How do you get a small protein to hold on to a surface where greasy strand residues lie beside loops full of polar groups? It has to cover the former without leaving the latter short of hydrogen bonds. Here the target is a metallo-beta-lactamase domain-containing protein from Anaerocolumna sedimenticola, and the binder is an 87-residue minibinder. All structures and binding changes below come from computer predictions, not measurements.

Target sequence: MEPIWEGDIINLGSYRFEVILLPGHTPGSIALLEREKHFLIGGDSIQTGKIYMFGNGRNFEAFRASMKKLQGMLKDFDTVYASHDALSVPADTVNQLYIGAGRVMEKKVIGKPGELSFDKNVKSYETDGVAFYAY

Starting binder: MSPELRRQIALARRIYERHAAAFDRASVSFVELPGDEPGVILIIGLEGSPESARAYVFSLLSGDPRLESPEAADRAAREVIEAVRRS

Computed backbone of the complex, before any changes:
């Protein structure tokens, strides 16, 4: 299989997706933008449920920079399709993730017990309608 | 979309998610296509250093034989995993 990169185009039937690299949740995280149909496939990076930001490969600074990058594209999509929690979220979720990640990084959010049986050191940080699991 | 197609897509999701553990050092997203043309996208992001990080996309429209049965979806999922691992 060939890897994909920033600006690559994926044509699939009536869809035309532009690849956008969004490192932060993982170094290899991406989104797929359908400009004509005005939606983004956000993978695991854009959701209102808890985003795993603990362990190797997670980077809040990169994540916040990736959300800032998407903020520059908000006229190009109305809806983000995520893989795990909601079928879709509004594009404004990008703004909430940018602000929320910043507040977590600045220690302006009090962490609650994460309630993850496999790692009891993880906390839940909930702010601005979004949430992160982190140490 | 037809009820049969909905069942096929739901089954494919469960099969690919069951194989997600084979990507212990990767992030895997399974996404249904939201438009009038049904299908699925699988996004595989390999964890690693920023210099070595890679992403792969595997996508199928409805009607693809790899979505038509549990056995075909299971074989396709294993083939995708192996192809990414060889990359």
């Amino acid at each position: 299989m060939e890897p994909i990169w920033e600006g690559d185009i994926i044509n699939l039937g009536s869809y035309r997706f532009e690849v956008i690299l969004l490192p932060g949740h993982t170094p290899g995280s991406i989104a797929l933008l359908e400009r004509e149909k005005h939606f983004l496939i956000g993978g695991d990076s854009i959701q209102t449920g808890k985003i795993y930001m603990f362990g190797n490969g997670r980077n809040f600074e990169a994540f916040r920079a990736s959300m800032k990058k998407l903020q520059g594209m908000l006229k190009d999509f109305d809806t983000v399709y995520a893989s795990h929690d909601a079928l879709s979220v509004p594009a404004d979720t990008v703004n909430q993730l940018y602000i929320g990640a910043g507040r977590v990084m600045e220690k302006k959010v009090i962490g609650k017990p994460g309630e993850l049986s496999f790692d009891k050191n993880v906390k839940s940080y909930e702010t601005d309608g979004v949430a992160f699991y982190a140490y | 979309m037809s009820p049969e197609l909905r069942r096929q897509i739901a089954l494919a999701r469960r099969i690919y998610e069951r194989h997600a553990a084979a990507f212990d050092r990767a992030s895997v997203s399974f996404v249904e296509l939201p438009g009038d043309e049904p299908g699925v996208i699988l996004i595989i992001g390999l964890e690693g250093s920023p210099e070595s990080a890679r992403a792969y996309v595997f996508s199928l429209l409805s009607g693809d034989p790899r979505l038509e049965s549990p056995e075909a979806a299971d074989r396709a999922a294993r083939e995708v995993i192996e192809a990414v691992r060889r990359s």

Each step mutates the parent, meaning the best binder so far, and is judged against it. Only improvements carry forward.

Step 1 puts leucine in place of Ala53 and methionine in place of Arg54. At the entrance to the binder's third strand, the originals touch target Pro27 and Pro3, respectively. Honestly, the mutant looks like a big step backward in the prediction. It has no reliable docked position, so neither mutation can be singled out.

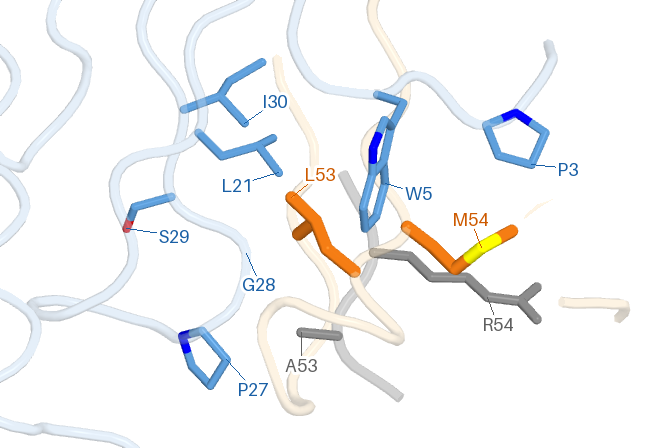
Leucine in place of Ala53 and methionine in place of Arg54 near target Pro3 and Pro27, with old side chains gray, new ones orange and target residues blue. Only one of the repeated predictions is pictured each time, with dashes for its possible hydrogen bonds; a bond that most other predictions lack is treated as absent in the text.

Step 2 tries alanine in place of Ile41 and valine in place of Leu61. Ile41, on the second strand, meets target Phe17, Leu32 and Ile41, while Leu61, on the third, meets target Leu12. Bearing both substitutions, the binder is predicted to bind far less strongly. No trustworthy complex emerges; the smaller side chains may leave too much hydrophobic surface uncovered.

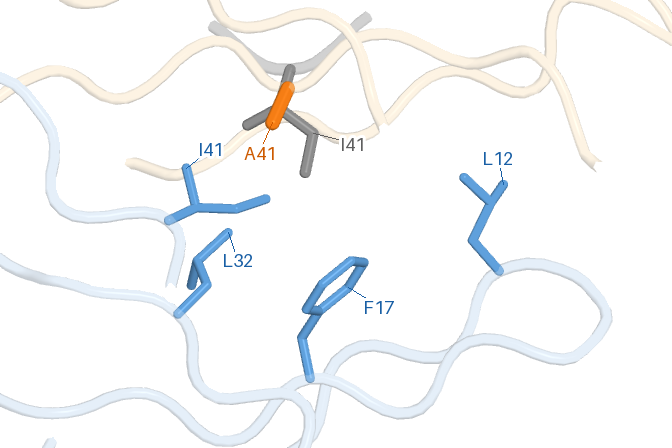
Alanine in place of binder Ile41, near target Phe17, Leu32 and Ile41.

Step 3 has asparagine in place of Arg13, a first-helix residue grazing target Ser83, and lysine in place of Leu33, a loop residue against target Tyr15 and Phe17. The modelled complex seems much more loosely bound, and its arrangement is uncertain. Burying a charge against those rings could be costly, though the lysine is not tested alone.

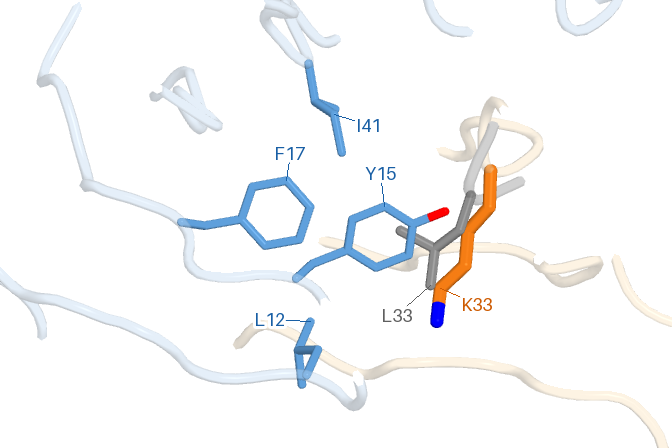
Lysine in place of Leu33, near target Tyr15 and Phe17.

Step 4 places arginine at Gly45, a second-strand position with no consistent target contact. With it installed, the binder is expected to prove about equivalent, so the parent stays. Arg45 reaches target Gly28, and binder Glu47 gains hydrogen bonds to target Thr26 and Gly28. Losses may offset this: binder Ser29 lets go of target Asp44, and Glu47 of target Arg58.

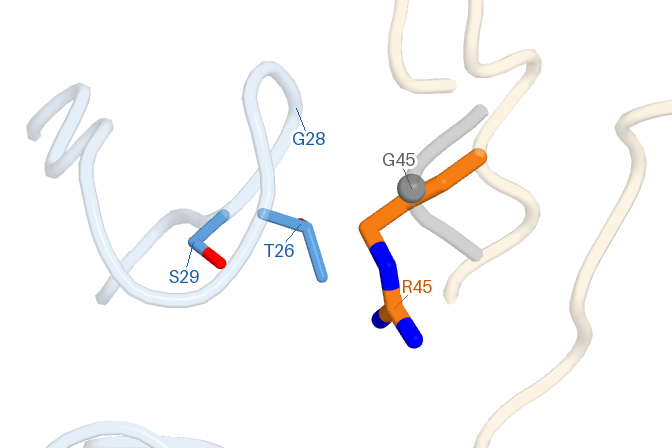
Arginine in place of Gly45, near target Thr26 and Gly28.

Step 5 uses leucine in place of Phe58, which only brushes target Met1 from the third strand. This is predicted to leave the binder better able to bind, and it becomes the parent. Leu58 rests against Met1, perhaps fitting more readily than the rigid ring.

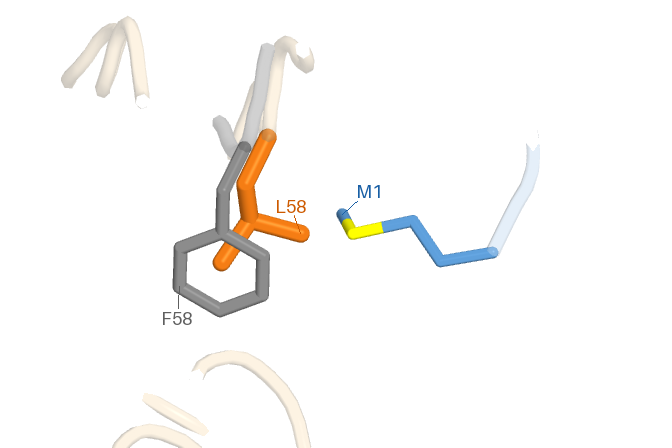
Leucine in place of Phe58, beside target Met1.

Step 6 puts lysine in place of Tyr56 and alanine in place of Val57. On the third strand, the tyrosine covers target Met1, Glu2 and Pro3, and the valine meets target Ile4, Ile10 and Leu32. The computed result looks like a major setback, with no dependable binding geometry. Disturbing two packing sites at once is a plausible cause.

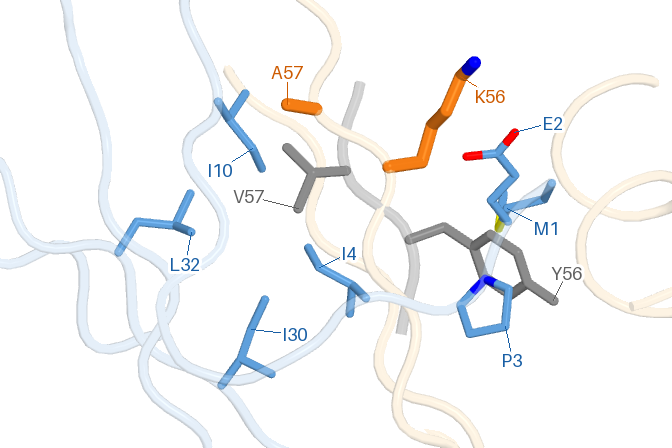
Lysine in place of Tyr56 and alanine in place of Val57, near target Met1, Pro3, Ile4 and Ile10.

Step 7 combines leucine in place of Glu37 with tyrosine in place of Leu61, the neighbor of target Leu12. From a binder loop, Glu37 touches target Gly13 and Tyr15 and hydrogen-bonds to target Ser14 and, through its backbone, Tyr15. Bearing this pair, the binder is expected to bind much less strongly. It cannot be placed with confidence; lost hydrogen bonds or tyrosine's bulk could be responsible.

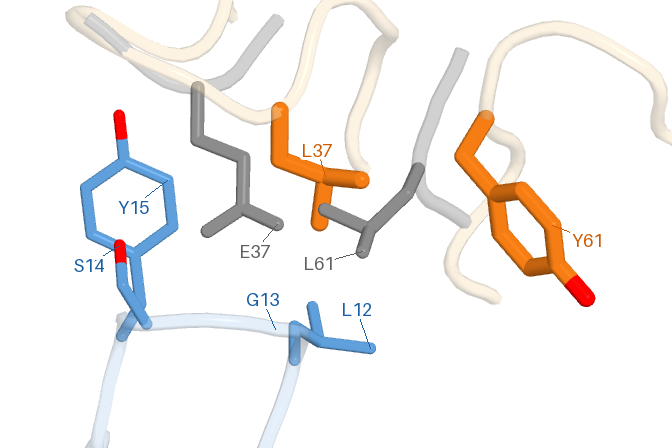
Leucine in place of Glu37 and tyrosine in place of Leu61, near target Leu12, Ser14 and Tyr15.

Step 8 tries aspartate in place of Glu47, a loop residue with no stable contact in this parent. The predicted complex seems more loosely bound. Asp47 touches target Thr26 and Pro27, but binder Ala55 and Val57 lose packing with target Ile4 and Leu32, respectively. The shorter side chain may make its contacts at the strand's expense.

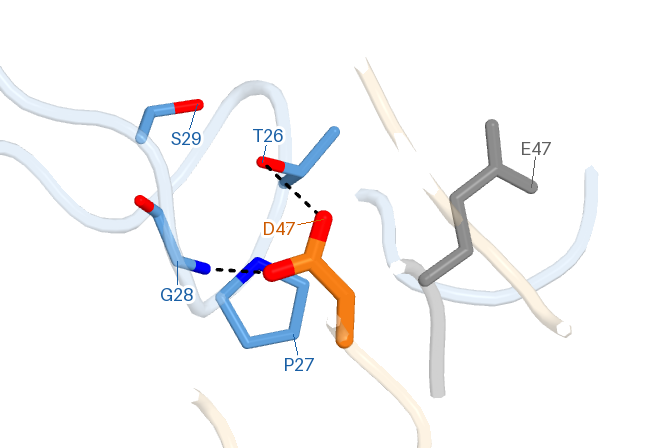
Aspartate in place of Glu47, near target Thr26 and Pro27.

Step 9 pairs arginine in place of the noncontacting Gly45 with glycine in place of Ser59, which meets target Leu12 from the third strand. With both installed, the design is predicted to be a superior binder and becomes the parent. Arg45 touches target Gly28 and forms a salt bridge with target Asp44. Gly59 hardly reaches Leu12, which binder Ile41 now contacts. Since arginine alone made no clear difference on an earlier parent, the gain may depend on the glycine or the combination.

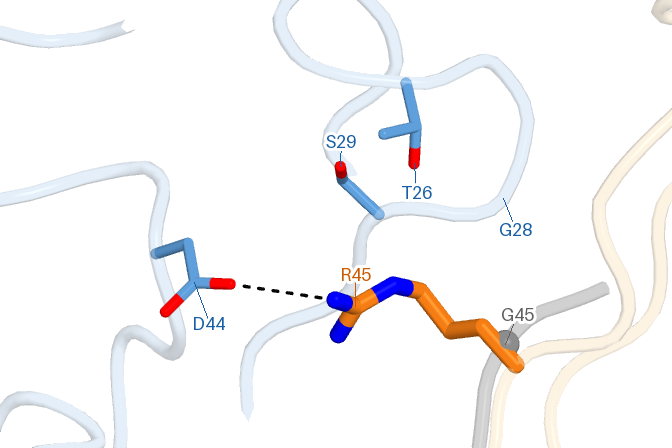
Arginine in place of Gly45, near target Gly28 and Asp44.

Step 10 puts methionine in place of Leu33, beside target Tyr15 and Phe17, and leucine in place of Gly35, whose loop backbone hydrogen-bonds to Tyr15. The variant is computed to be less able to bind. Met33 adds target Ile41 and Leu35 reaches target Tyr15, Phe39 and Tyr81, but the hydrogen bond goes and binder Pro34 leaves Phe39. Loop shape may matter more than added grease.

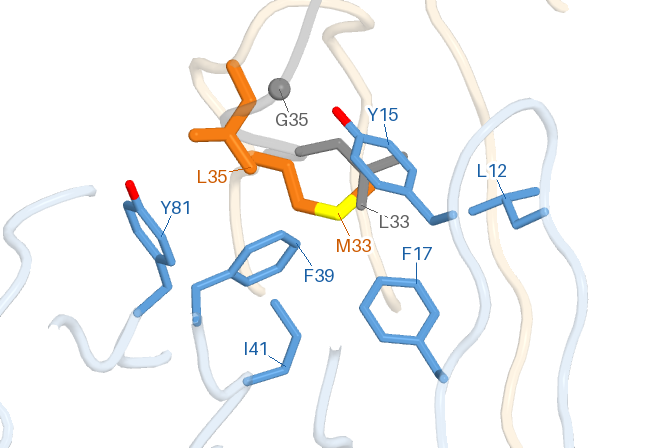
Methionine in place of Leu33 and leucine in place of Gly35, near target Tyr15, Phe17, Phe39 and Tyr81.

Step 11 has alanine in place of Pro34, which lies against target Phe39 and Tyr81. Honestly, this prediction looks like a step backward. Ala34 makes no lasting contact, binder Leu33 loses target Phe17, and binder Gly35 loses its hydrogen bond. Proline probably both covers the rings and holds its neighbors in position.

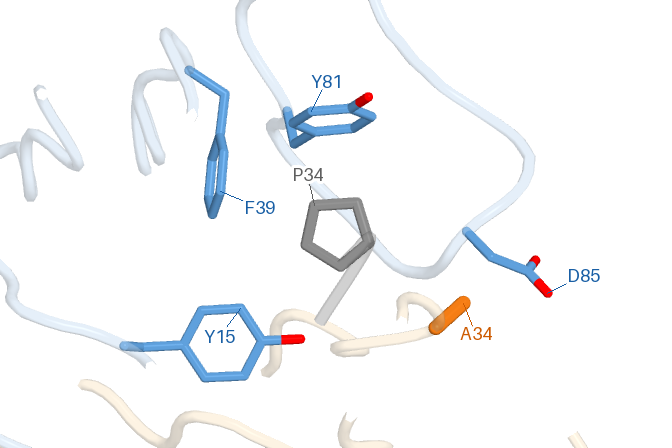
Alanine in place of Pro34, near target Phe39 and Tyr81.

Step 12 uses leucine in place of Glu37, the partner of target Ser14, and tryptophan in place of Ala53, beside target Pro27. Bearing these, the binder is predicted to bind far less strongly. Trp53 adds target Gly28, while Leu37 keeps the packing but none of the glutamate's hydrogen bonds. I suspect that loss, although the tryptophan could also contribute.

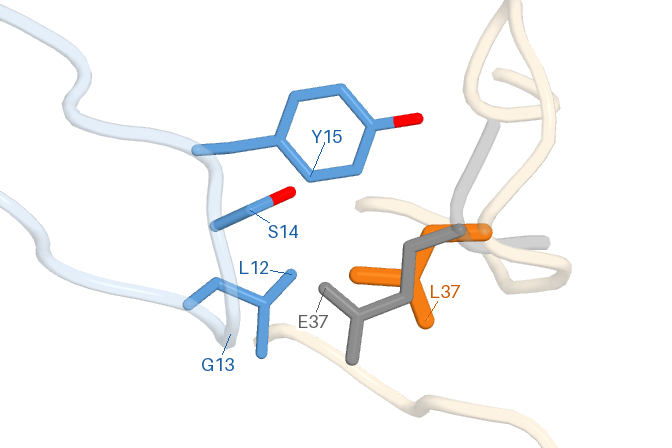
Leucine in place of Glu37, near target Gly13, Ser14 and Tyr15.

Step 13 puts tryptophan in place of Ser49, a loop residue skimming target Pro27, and tyrosine in place of Arg54, here touching target Pro3 and Trp5. The modelled complex seems less tightly bound. Trp49 finds no steady partner and Tyr54 keeps only Pro3, so the rings apparently add bulk without useful packing.

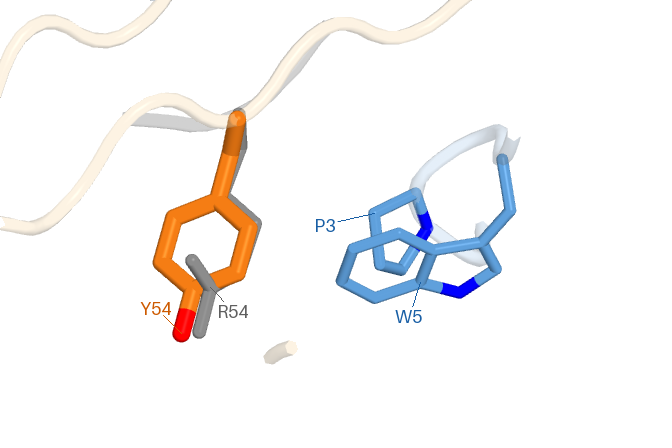
Tyrosine in place of Arg54, near target Pro3 and Trp5.

Step 14 tries glycine in place of Ala55, a third-strand residue that pairs backbones with target Ile4 and nestles against it and target Ile30. With glycine installed, the binder is expected to prove greatly inferior. The hydrogen bond survives, but both packing contacts vanish. That single methyl likely fills an important space, and glycine may also loosen the strand.

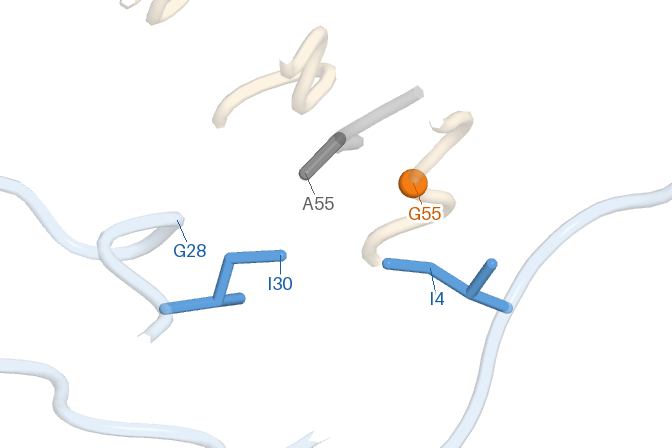
Glycine in place of Ala55, near target Ile4 and Ile30.

Step 15 combines tyrosine in place of Glu37, at target Ser14 and Tyr15, with methionine in place of Ile43, which meets target Ile30 from the second strand. The pair is predicted to leave the binder less able to bind. Met43 adds target Leu32 and Ile41, while Tyr37 keeps its backbone bond to Tyr15 but loses the bonds to Ser14. Extra packing seemingly fails to repay the polar loss.

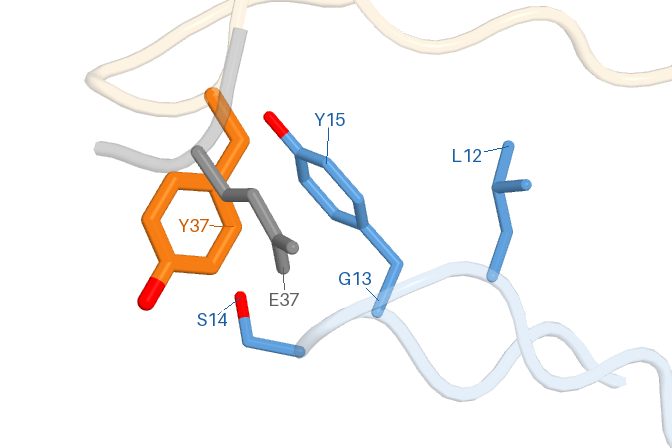
Tyrosine in place of Glu37, near target Ser14 and Tyr15.

Step 16 has isoleucine in place of Leu61, against target Leu12. The mutant looks like a setback in predicted binding. Ile61 still touches Leu12, so the contacts do not explain it.

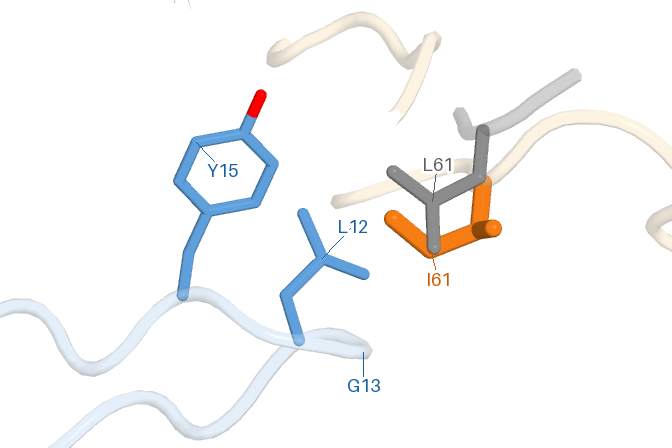
Isoleucine in place of Leu61, near target Leu12.

Step 17 has isoleucine in place of Leu42, a second-strand residue with no regular target contact. Bearing it, the binder is predicted to bind more strongly and becomes the parent. Ile42 makes no steady contact either, so the effect is presumably indirect, perhaps reflecting the preference of beta-branched residues for strands.

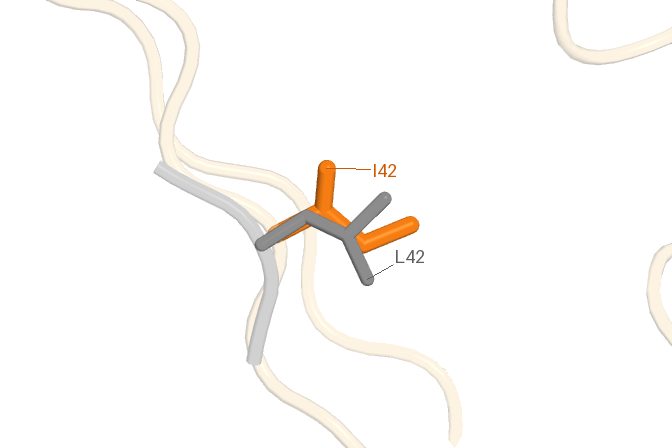
Isoleucine in place of Leu42, with no target residue close enough to show.

Step 18 puts threonine in place of Tyr56, which spans target Met1, Glu2 and Pro3. The computed complex seems more loosely bound. Thr56 reaches only Met1, and binder Ala55 loses target Ile30, suggesting threonine is too short to cover this stretch.

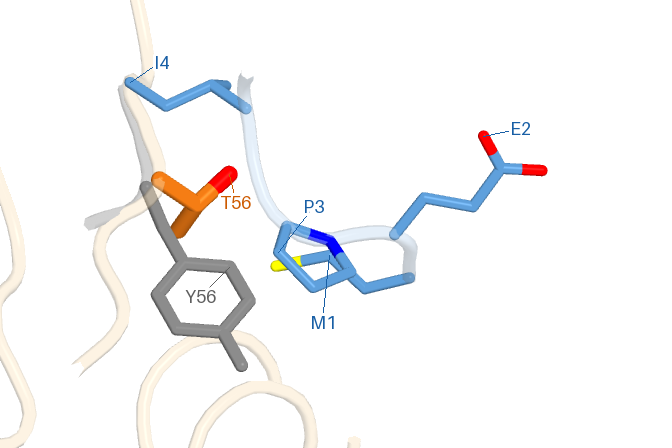
Threonine in place of Tyr56, near target Met1, Glu2 and Pro3.

Step 19 tries arginine in place of Tyr56, over the same three residues. With it installed, the binder is expected to prove far inferior. Arg56 touches all three and hydrogen-bonds to the target Met1 backbone, yet binder Glu47 loses its bonds to target Thr26 and Gly28, and binder Ala53 leaves target Pro27. Reach alone seems insufficient; the flat, uncharged ring may seat the strand better than threonine, lysine or arginine.

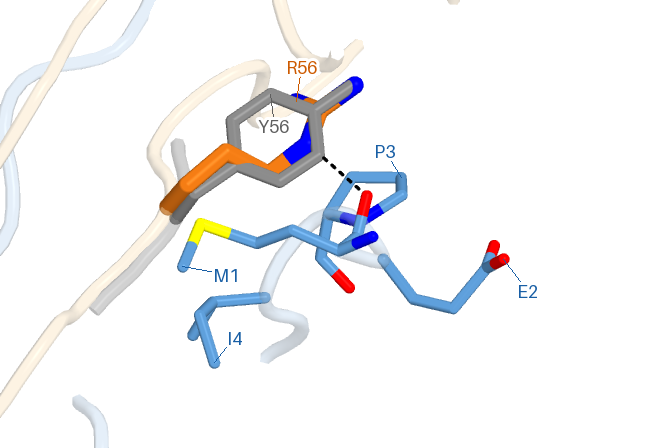
Arginine in place of Tyr56, near target Met1, Glu2 and Pro3.

The best design comes from step 17, with isoleucine in place of Leu42, arginine in place of Gly45, leucine in place of Phe58 and glycine in place of Ser59. It is predicted to bind far better than the start, with a confidently modelled interface.

Final binder: MSPELRRQIALARRIYERHAAAFDRASVSFVELPGDEPGVIIIIRLEGSPESARAYVLGLLSGDPRLESPEAADRAAREVIEAVRRS

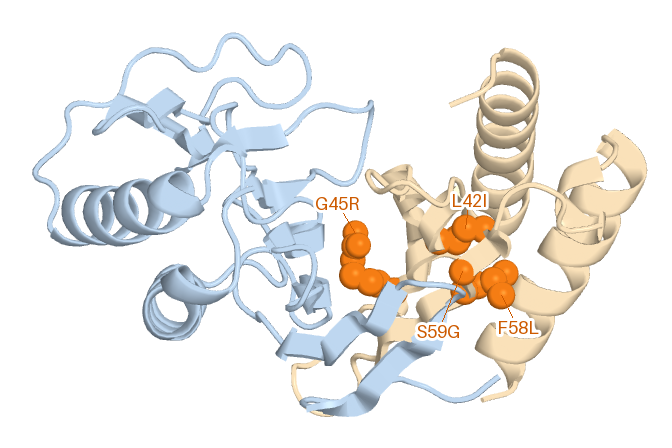
The final complex, with the target pale blue, the binder pale orange and the mutated side chains as orange spheres.

For this target, the predictions favor a closely fitted hydrophobic sheet. On the binder, that means alanine at 55 against target Ile4 and Ile30, tyrosine at 56 and leucine at 58 by the target's N-terminus, and leucine at 61 on target Leu12. Aliphatic residues at 31, 41, 43 and 57 cover the target's strands, with isoleucine preferred at 42.

Around that sheet, they favor keeping binder Leu33, Pro34 and Gly35 against the target's aromatic rings, binder Glu37 bonded to target Ser14, binder Glu47 by target Thr26 and Gly28, and binder Arg45, accompanied by Gly59, reaching target Asp44. They argue against trimming binder Pro34 or Ala55 or giving up the ring at 56, and, less certainly because those mutations came in pairs, against bulkier loop residues or trading hydrogen bonds for grease.